Changing a nanobody against a Streptomyces thioredoxin family protein

The target, a thioredoxin family protein from Streptomyces (possibly one domain of it): MKYASAVIEVNSVEQFSELLDTEPRLIVMFTATWCGPCRAIKPEFDRQSMEHGTVTFASVDIDRTPELARQFRIRQVPTFFAIVDGEQHDNFSGANWQRLDDMVHYLASH

The starting nanobody: DVQLVESGGGLVQPGGSLRLSCAASESLFGLLPRAWYRQGPGEQRELVAVITALDKTTYADSVKGRFTISRDNAKNMVYLLMSNLRPEDTAVYYCNRPNKGPWGQGTQVTVSS

Co-folded model of the target and the binder:
């Protein structure tokens, strides 16, 4: 059964590296199952993934793939990164719907 | 703007060695795969070596056992150590992400007696 989401769940450094290498517009949500704010904003992240097909949406669970969390120096969840052609352009932490919307539209228009 | 600047080429006798270097400027260097390519006179550019984000390496059959790709993520550097060089290794050598352009100027390696 397919959920109404185009978010890619990242389960390894290799998978993430391939996304970085192949996807021109990437937004990454770092998350955790114990994170209430993550659960609160997740439906909006999912909805945006369906509305912005030119942007690739990915999620990384910091407990399932801790090496990625360490490399991005994640200190809190949720944390979002905007990546263009393999380069980080912006990031923010916290369940901030406006910042998420701004980041997605930045990626969609660039 | 990501730049990859190749260096370390030169003229060397058959059997000699060279170490090529590639400096990169991108912020996520350690999470991207890296490759060396070469293009000999009148030839198409060919893949020589790849190193993945997990440091897994692969080589073209023609250089296997003679060339070693490596990288230093702290310095954003990729290297190609070339040993036991042969005249057929003469080429301009380029570094890039696998299957990406545009290409830099490269560094010329000439193996000649």
């Amino acid at each position: 059964m397919k959920y109404a989401s185009a978010v890619i769940e990242v389960n390894s450094v290799e998978q993430f590296s391939e996304l970085l290498d192949t996807e021109p517009r990437l937004i990454v949500m770092f998350t955790a199952t114990w994170c209430g704010p993550c659960r609160a904003i997740k439906p909006e992240f999912d909805r945006q993934s369906m509305e912005h097909g030119t942007v690739t949406f990915a999620s990384v669970d910091i407990d399932r793939t801790p090496e990625l969390a360490r490399q991005f120096r994640i200190r809190q969840v949720p944390t979002f990164f905007a990546i263009v052609d393999g380069e980080q352009h912006d990031n923010f932490s916290g369940a901030n719907w406006q910042r998420l919307d701004d980041m997605v539209h930045y990626l969609a228009s660039h | 703007d990501v730049q990859l600047v190749e260096s370390g080429g030169g003229l060397v006798q058959p059997g000699g060695s060279l170490r090529l270097s590639c400096a990169a400027s991108e912020s996520l260097f350690g999470l991207l795969p890296r490759a060396w390519y070469r293009q000999g006179p009148g030839e198409q550019r060919e893949l020589v070596a790849v190193i993945t984000a997990l440091d897994k390496t692969t080589y073209a059959d023609s250089v296997k056992g003679r060339f070693t790709i490596s990288r230093d993520n702290a310095k954003n550097m990729v290297y190609l150590l070339m040993s036991n060089l042969r005249p057929e290794d003469t080429a301009v050598y380029y570094c890039n992400r696998p299957n990406k352009g545009p290409w830099g100027q490269g560094t010329q390696v000439t193996v000649s007696s």

The target site combines helical residues (V13, E14, F16, S17, L20, D21, L68, Q71, F72) with strand and loop residues (I83 and D85 to Q88). The binder meets it through CDR1, with further contacts from CDR2, CDR3 and framework V2. Numbering runs sequentially along each chain and follows no antibody scheme.

All structures and binding effects here come from a prediction model, with no laboratory measurement behind them. Each round changes the best design so far, called the parent, and changes are always to the binder.

Round 1 makes L28F and L31Q in CDR1, and predicted affinity goes down. In the parent, L28 rests against target L20, F72 and I83, while L31 contacts target F16, L68, Q71 and F72 and makes a backbone hydrogen bond to S17. The variant has no reliable pose. Extra bulk at 28 or polarity at 31 could each disturb this largely hydrophobic patch. The parent stays.

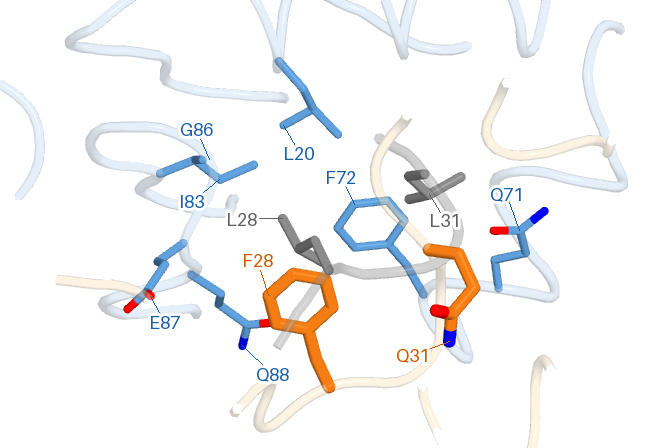
L28F and L31Q overlaid on the parent's pose near target L20, Q71, F72 and I83, with old side chains gray, new ones orange and target residues blue. The close-ups each come from a single predicted structure, whose polar contacts are dashed; the text follows the consensus of the predictions, so the two can differ.

Round 2 pairs S27H with L31Q, both in CDR1. Per the model, binding moves downward. Binder S27 only grazes target E87 and Q88, so the likelier cause is putting an amide where L31 meets nonpolar side chains. With two changes and no dependable pose, that remains an inference. Neither is kept.

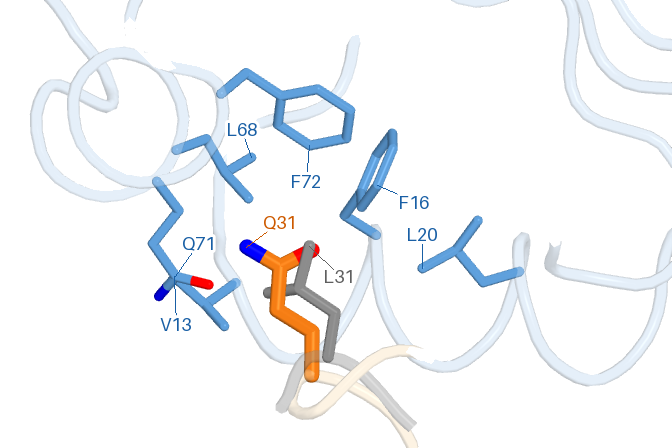
L31Q overlaid on the parent's pose among target F16, L20, L68 and F72.

Round 3 tries P33T in CDR1 and P98V in CDR3, and the predicted effect is an improvement. P33 merely lies against target D21, whereas T33 hydrogen-bonds to it through both backbone and side chain. Threonine has the backbone NH and hydroxyl that proline lacks, both suited to an aspartate. Position 98 goes from brushing D21 to no steady contact. Binder L32 also lets go of D21, and R97 loses its salt bridge and hydrogen bond there. The credit cannot be divided, and both changes enter the parent.

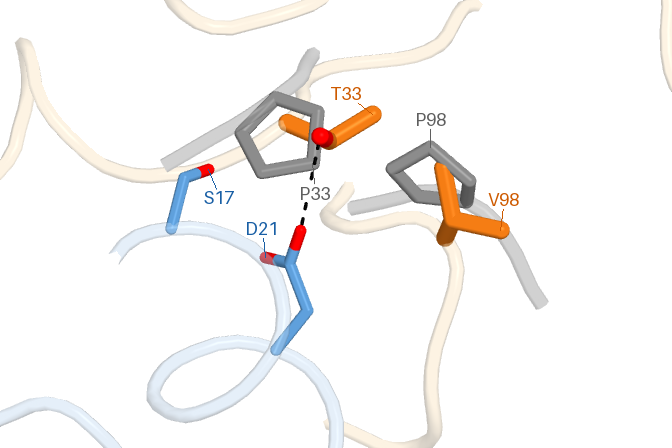
P33T and P98V beside target S17 and D21.

Given L31Y and the CDR2 change L54V, the round 4 variant is expected to fall short of the parent. L31, which now also touches target L20, gives way to a tyrosine that reaches V13 but loses F72. The shorter V54 keeps target E14 and loses V13. The ring may fit less snugly than leucine, though either change could contribute. Both are dropped.

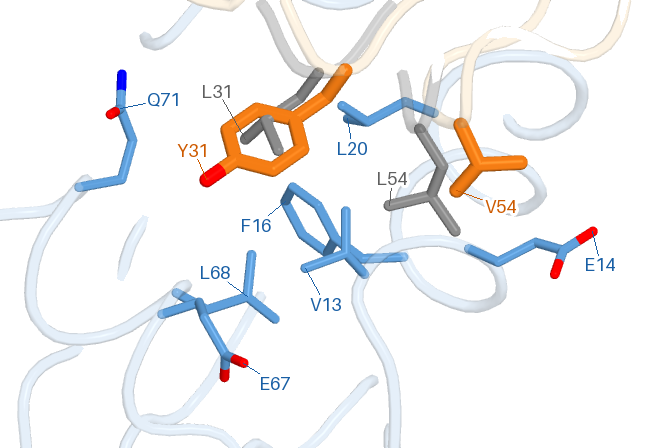
L31Y and L54V with target V13, E14, F16, L20 and L68.

Round 5 is L28K alone: predicted affinity falls sharply. The leucine's contacts with target L20, F72 and I83 are all hydrophobic, and with lysine the model finds no convincing pose. A charge is presumably costly to bury there, so L28 stays.

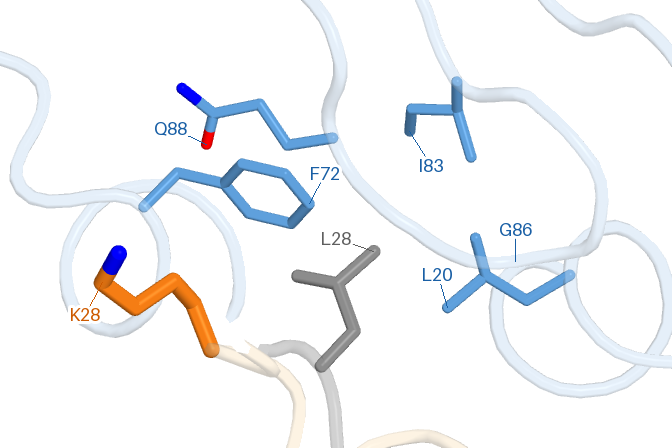
L28K near target L20, F72 and I83.

After S27L and L54V in round 6, modelled binding hardly moves. In this parent, S27 hydrogen-bonds to target E87 and the backbone of Q88, while L27 makes no lasting contact. V54 again loses target V13 and keeps E14. These peripheral contacts seem dispensable, which points to tyrosine as the problem in round 4. The parent is retained.

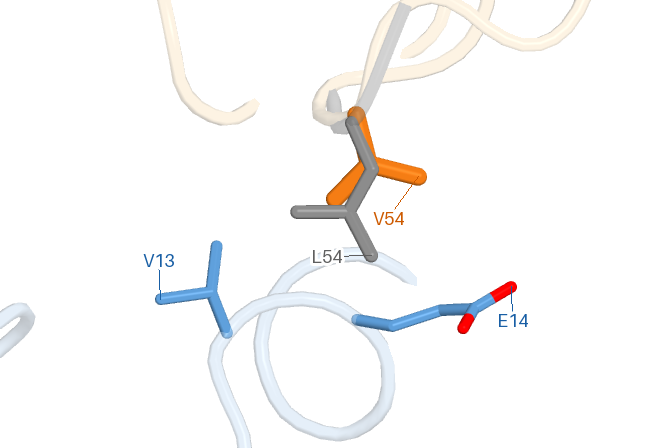
L54V beside target V13 and E14.

Round 7 tests L31H alone, and the predicted effect is a large reduction. The leucine contacts target F16, L20, L68, Q71 and F72, while the histidine variant cannot be placed with confidence. A flat, polar ring probably fills that hollow poorly. The change is discarded.

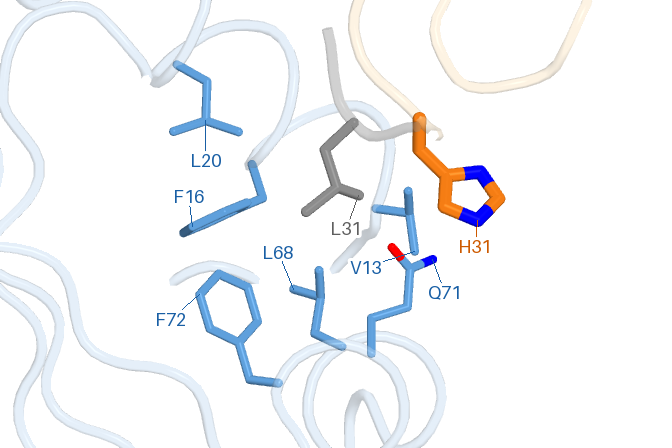
L31H overlaid on the parent's pose among target F16, L20, L68 and F72.

With G30A in CDR1 and D55G in CDR2, round 8 is expected to surpass the parent. Neither original residue has a steady target contact. A30 just brushes target Q71, and G55 remains out of contact, so the interface explains little. Alanine might stiffen the loop next to binder L31, but neither change is tested alone. Both carry forward.

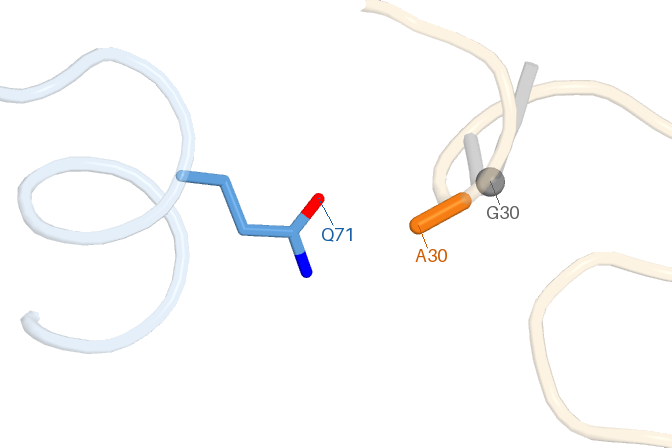
G30A beside target Q71.

Round 9 combines L28F and L31Y, and predicted affinity drops steeply. The two leucines share target L20 and F72, and with rings in their place no trustworthy pose emerges. Aromatic side chains may be too bulky for such closely spaced positions. The parent stands.

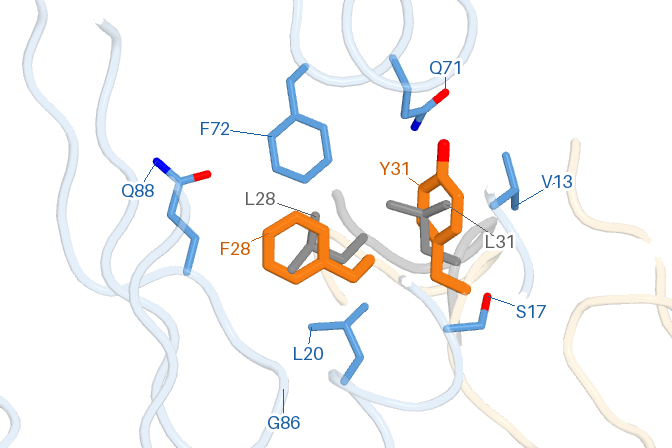
L28F and L31Y near target L20, Q71 and F72.

Following L31S and L32V in round 10, modelled binding moves far downward. Serine removes most of the side chain that contacts target F16, L68 and F72, and valine shortens a CDR1 neighbour resting on target L20. No reliable pose remains, plausibly because too little nonpolar surface is left. Neither change is kept.

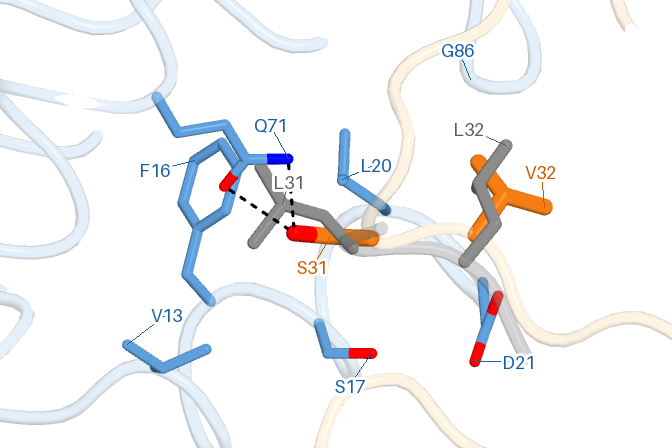
L31S and L32V near target F16, S17, L20 and D21.

Round 11 makes L28I and A30T, and the computed effect is a large loss. The parent's contacts, L28 with target L20, F72 and I83 and A30 lightly with Q71, give way to an uncertain pose. Isoleucine is as hydrophobic as leucine, so shape may matter, but both new residues branch at the beta carbon and either could distort the loop. Both are rejected.

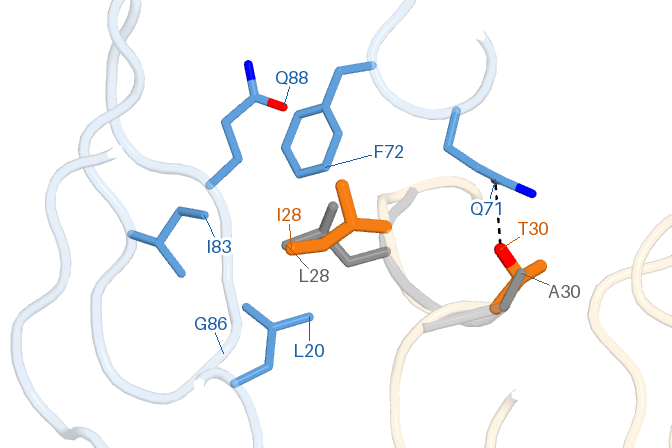
L28I and A30T near target L20, Q71, F72 and I83.

Given L28A and L54V, round 12 is expected to fall well short of the parent, which stays. The model cannot settle on a pose. Since L54V appears tolerated in round 6, the likely cause is alanine being too short to reach target L20, F72 and I83. V54 would again give up some of the leucine's reach toward target V13.

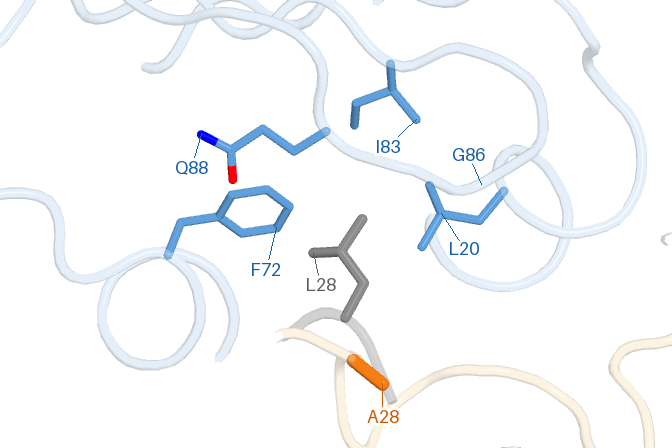
L28A overlaid on the parent's pose near target L20, F72 and I83.

Round 13 is A30S with T33N: predicted affinity is down. S30 turns a light touch on target Q71 into a hydrogen bond. N33 touches target D21 and keeps one hydrogen bond to it, but the backbone bond made by T33 is gone, and binder L31 loses target L20. The new bond apparently does not compensate for a less well seated loop. Neither change carries forward.

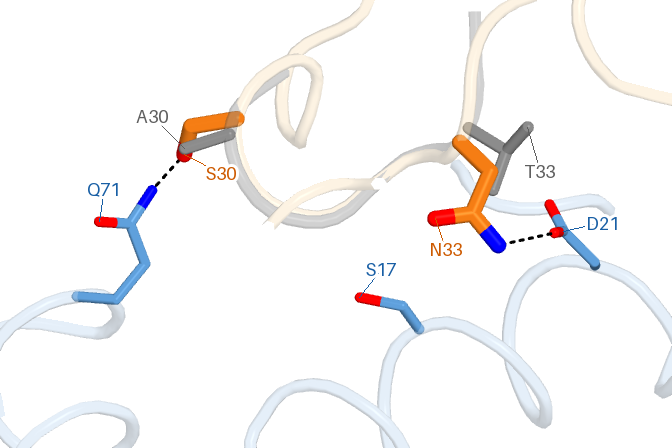
A30S and T33N with target S17, D21 and Q71.

After S27D and L31F in round 14, the model has binding moving downward. F31 keeps all the leucine's contacts and adds target V13, so touching more residues is not sufficient. S27 only skims target Q88, and D27 also skims the acidic E87. Charge repulsion or an awkward ring could be responsible. The parent is unchanged.

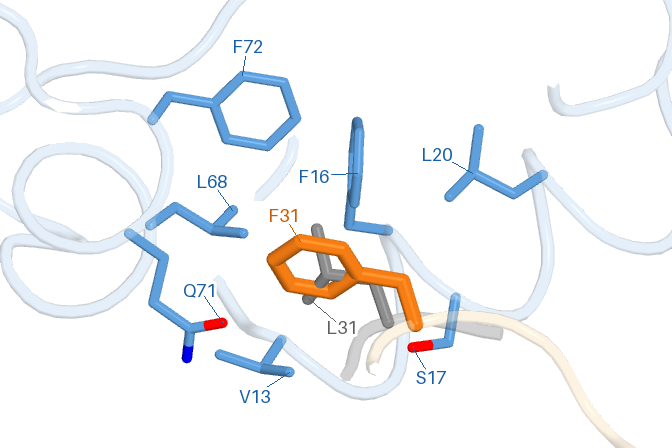
L31F among target V13, F16, L20, L68 and F72.

Round 15 tries T52D in CDR2, and the predicted effect is neutral. Neither residue makes steady contact with the target, which probably explains why the added charge is tolerated. The parent keeps T52.

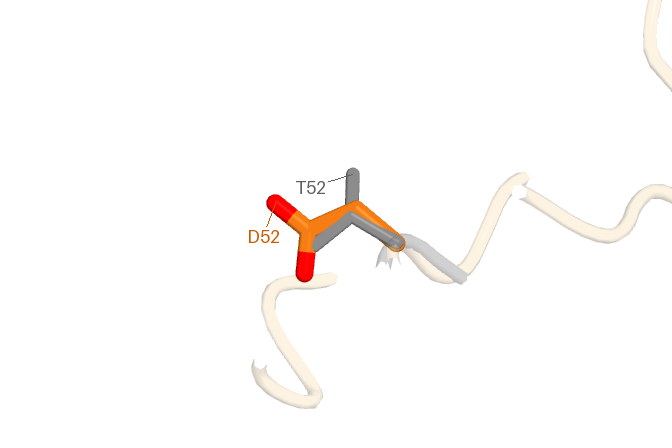
T52D, with no target residue close enough to draw.

With R34K in CDR1, round 16 is expected to surpass the parent by a wide margin. Neither arginine nor lysine holds a contact with the target. Elsewhere, binder S27 regains its hydrogen bond to the backbone of target Q88, L28 adds contact with Q88, and V98 settles against D21. The benefit looks indirect, perhaps because the smaller lysine lets the loops sit better. This variant becomes the parent.

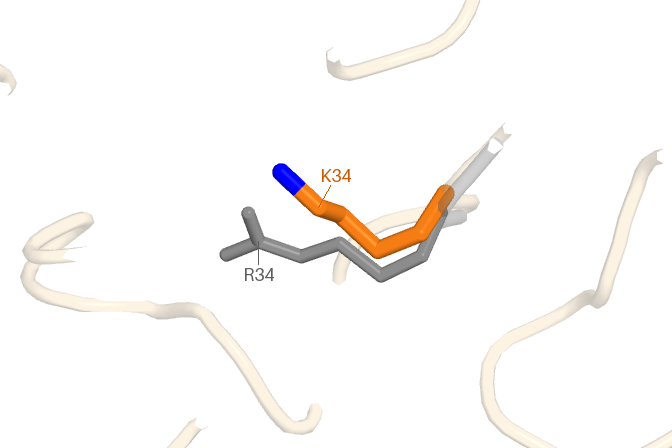
R34K, with no target residue near enough to be shown.

Round 17 applies L31H to this parent, and predicted affinity goes down. This time there is a pose: H31 keeps most of the leucine's contacts and hydrogen-bonds to target Q71, but loses L68, while binder L28 loses target Q88. A polar bond seems a poor trade for the leucine's fit, and L31 stays.

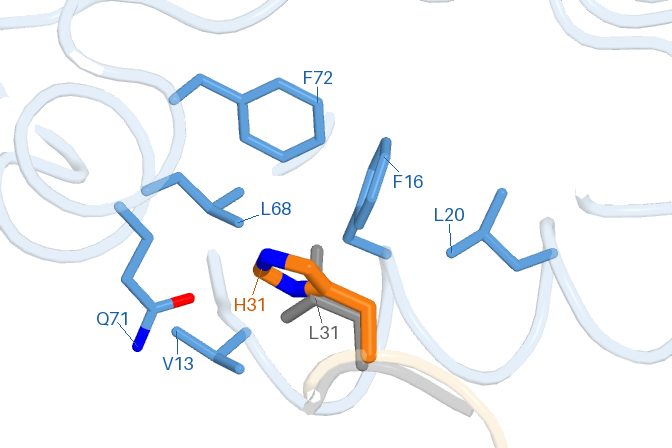
L31H among target F16, L20, L68, Q71 and F72.

After A53V in CDR2, round 18 shows essentially no movement in modelled binding. A53 only grazes target S17, whereas V53 sits against both V13 and S17. Added contact at this edge seems to be worth little, and the change is not kept.

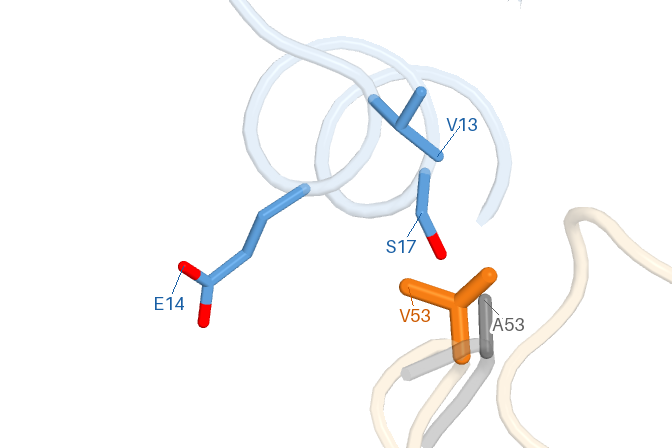
A53V beside target V13, E14 and S17.

Round 19 makes L28E and L31F, and the predicted effect is a large reduction. L28 contacts target L20, F72, I83 and Q88, with L31 in the adjoining hollow, but the variant has no credible pose. Glutamate brings charge to a hydrophobic patch near acidic target residues, and the ring may add to the trouble. Both are dropped.

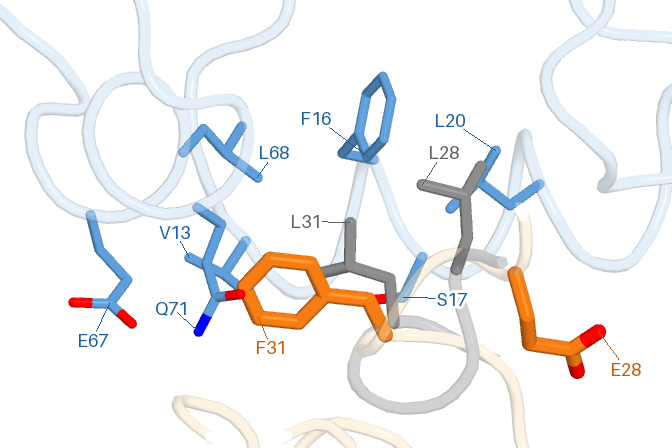
L28E and L31F near target F16, L20, L68 and Q71.

The best design overall comes from round 16 and carries G30A, P33T, R34K, D55G and P98V. It is predicted to bind far better than the start, with moderate confidence in its interface.

Its sequence: DVQLVESGGGLVQPGGSLRLSCAASESLFALLTKAWYRQGPGEQRELVAVITALGKTTYADSVKGRFTISRDNAKNMVYLLMSNLRPEDTAVYYCNRVNKGPWGQGTQVTVSS

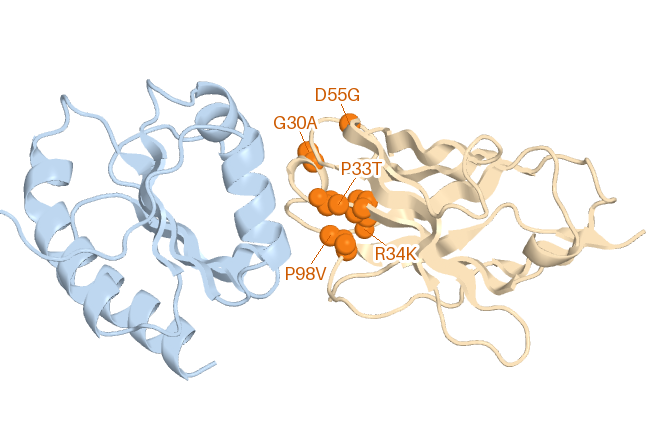
The final complex, target pale blue and binder pale orange, with side chains that differ from the start as orange spheres.

Against this target, the predictions favor leucines at binder positions 28 and 31, covering target F16, L20, L68, F72 and I83, with L32 alongside on L20. Every variant replacing either one fares worse, although most carry a second change. Charged, polar, smaller or aromatic residues are best avoided there, and even isoleucine at 28 is doubtful.

Around that core, the predictions favor threonine at 33, hydrogen-bonding to target D21. The final CDR3 supports this acidic rim: V98 rests on D21, N99 bonds to its backbone, R97 bonds to the backbones of L20 and D85, and K100 forms a salt bridge with D85. The roles of 97, 99 and 100 are untested by substitution. Lysine is favored over arginine at 34 despite making no steady contact, and A30 and G55 are favored as a pair. Positions 27 and 52 to 54 look more forgiving, but none of the changes tried there brings a predicted gain.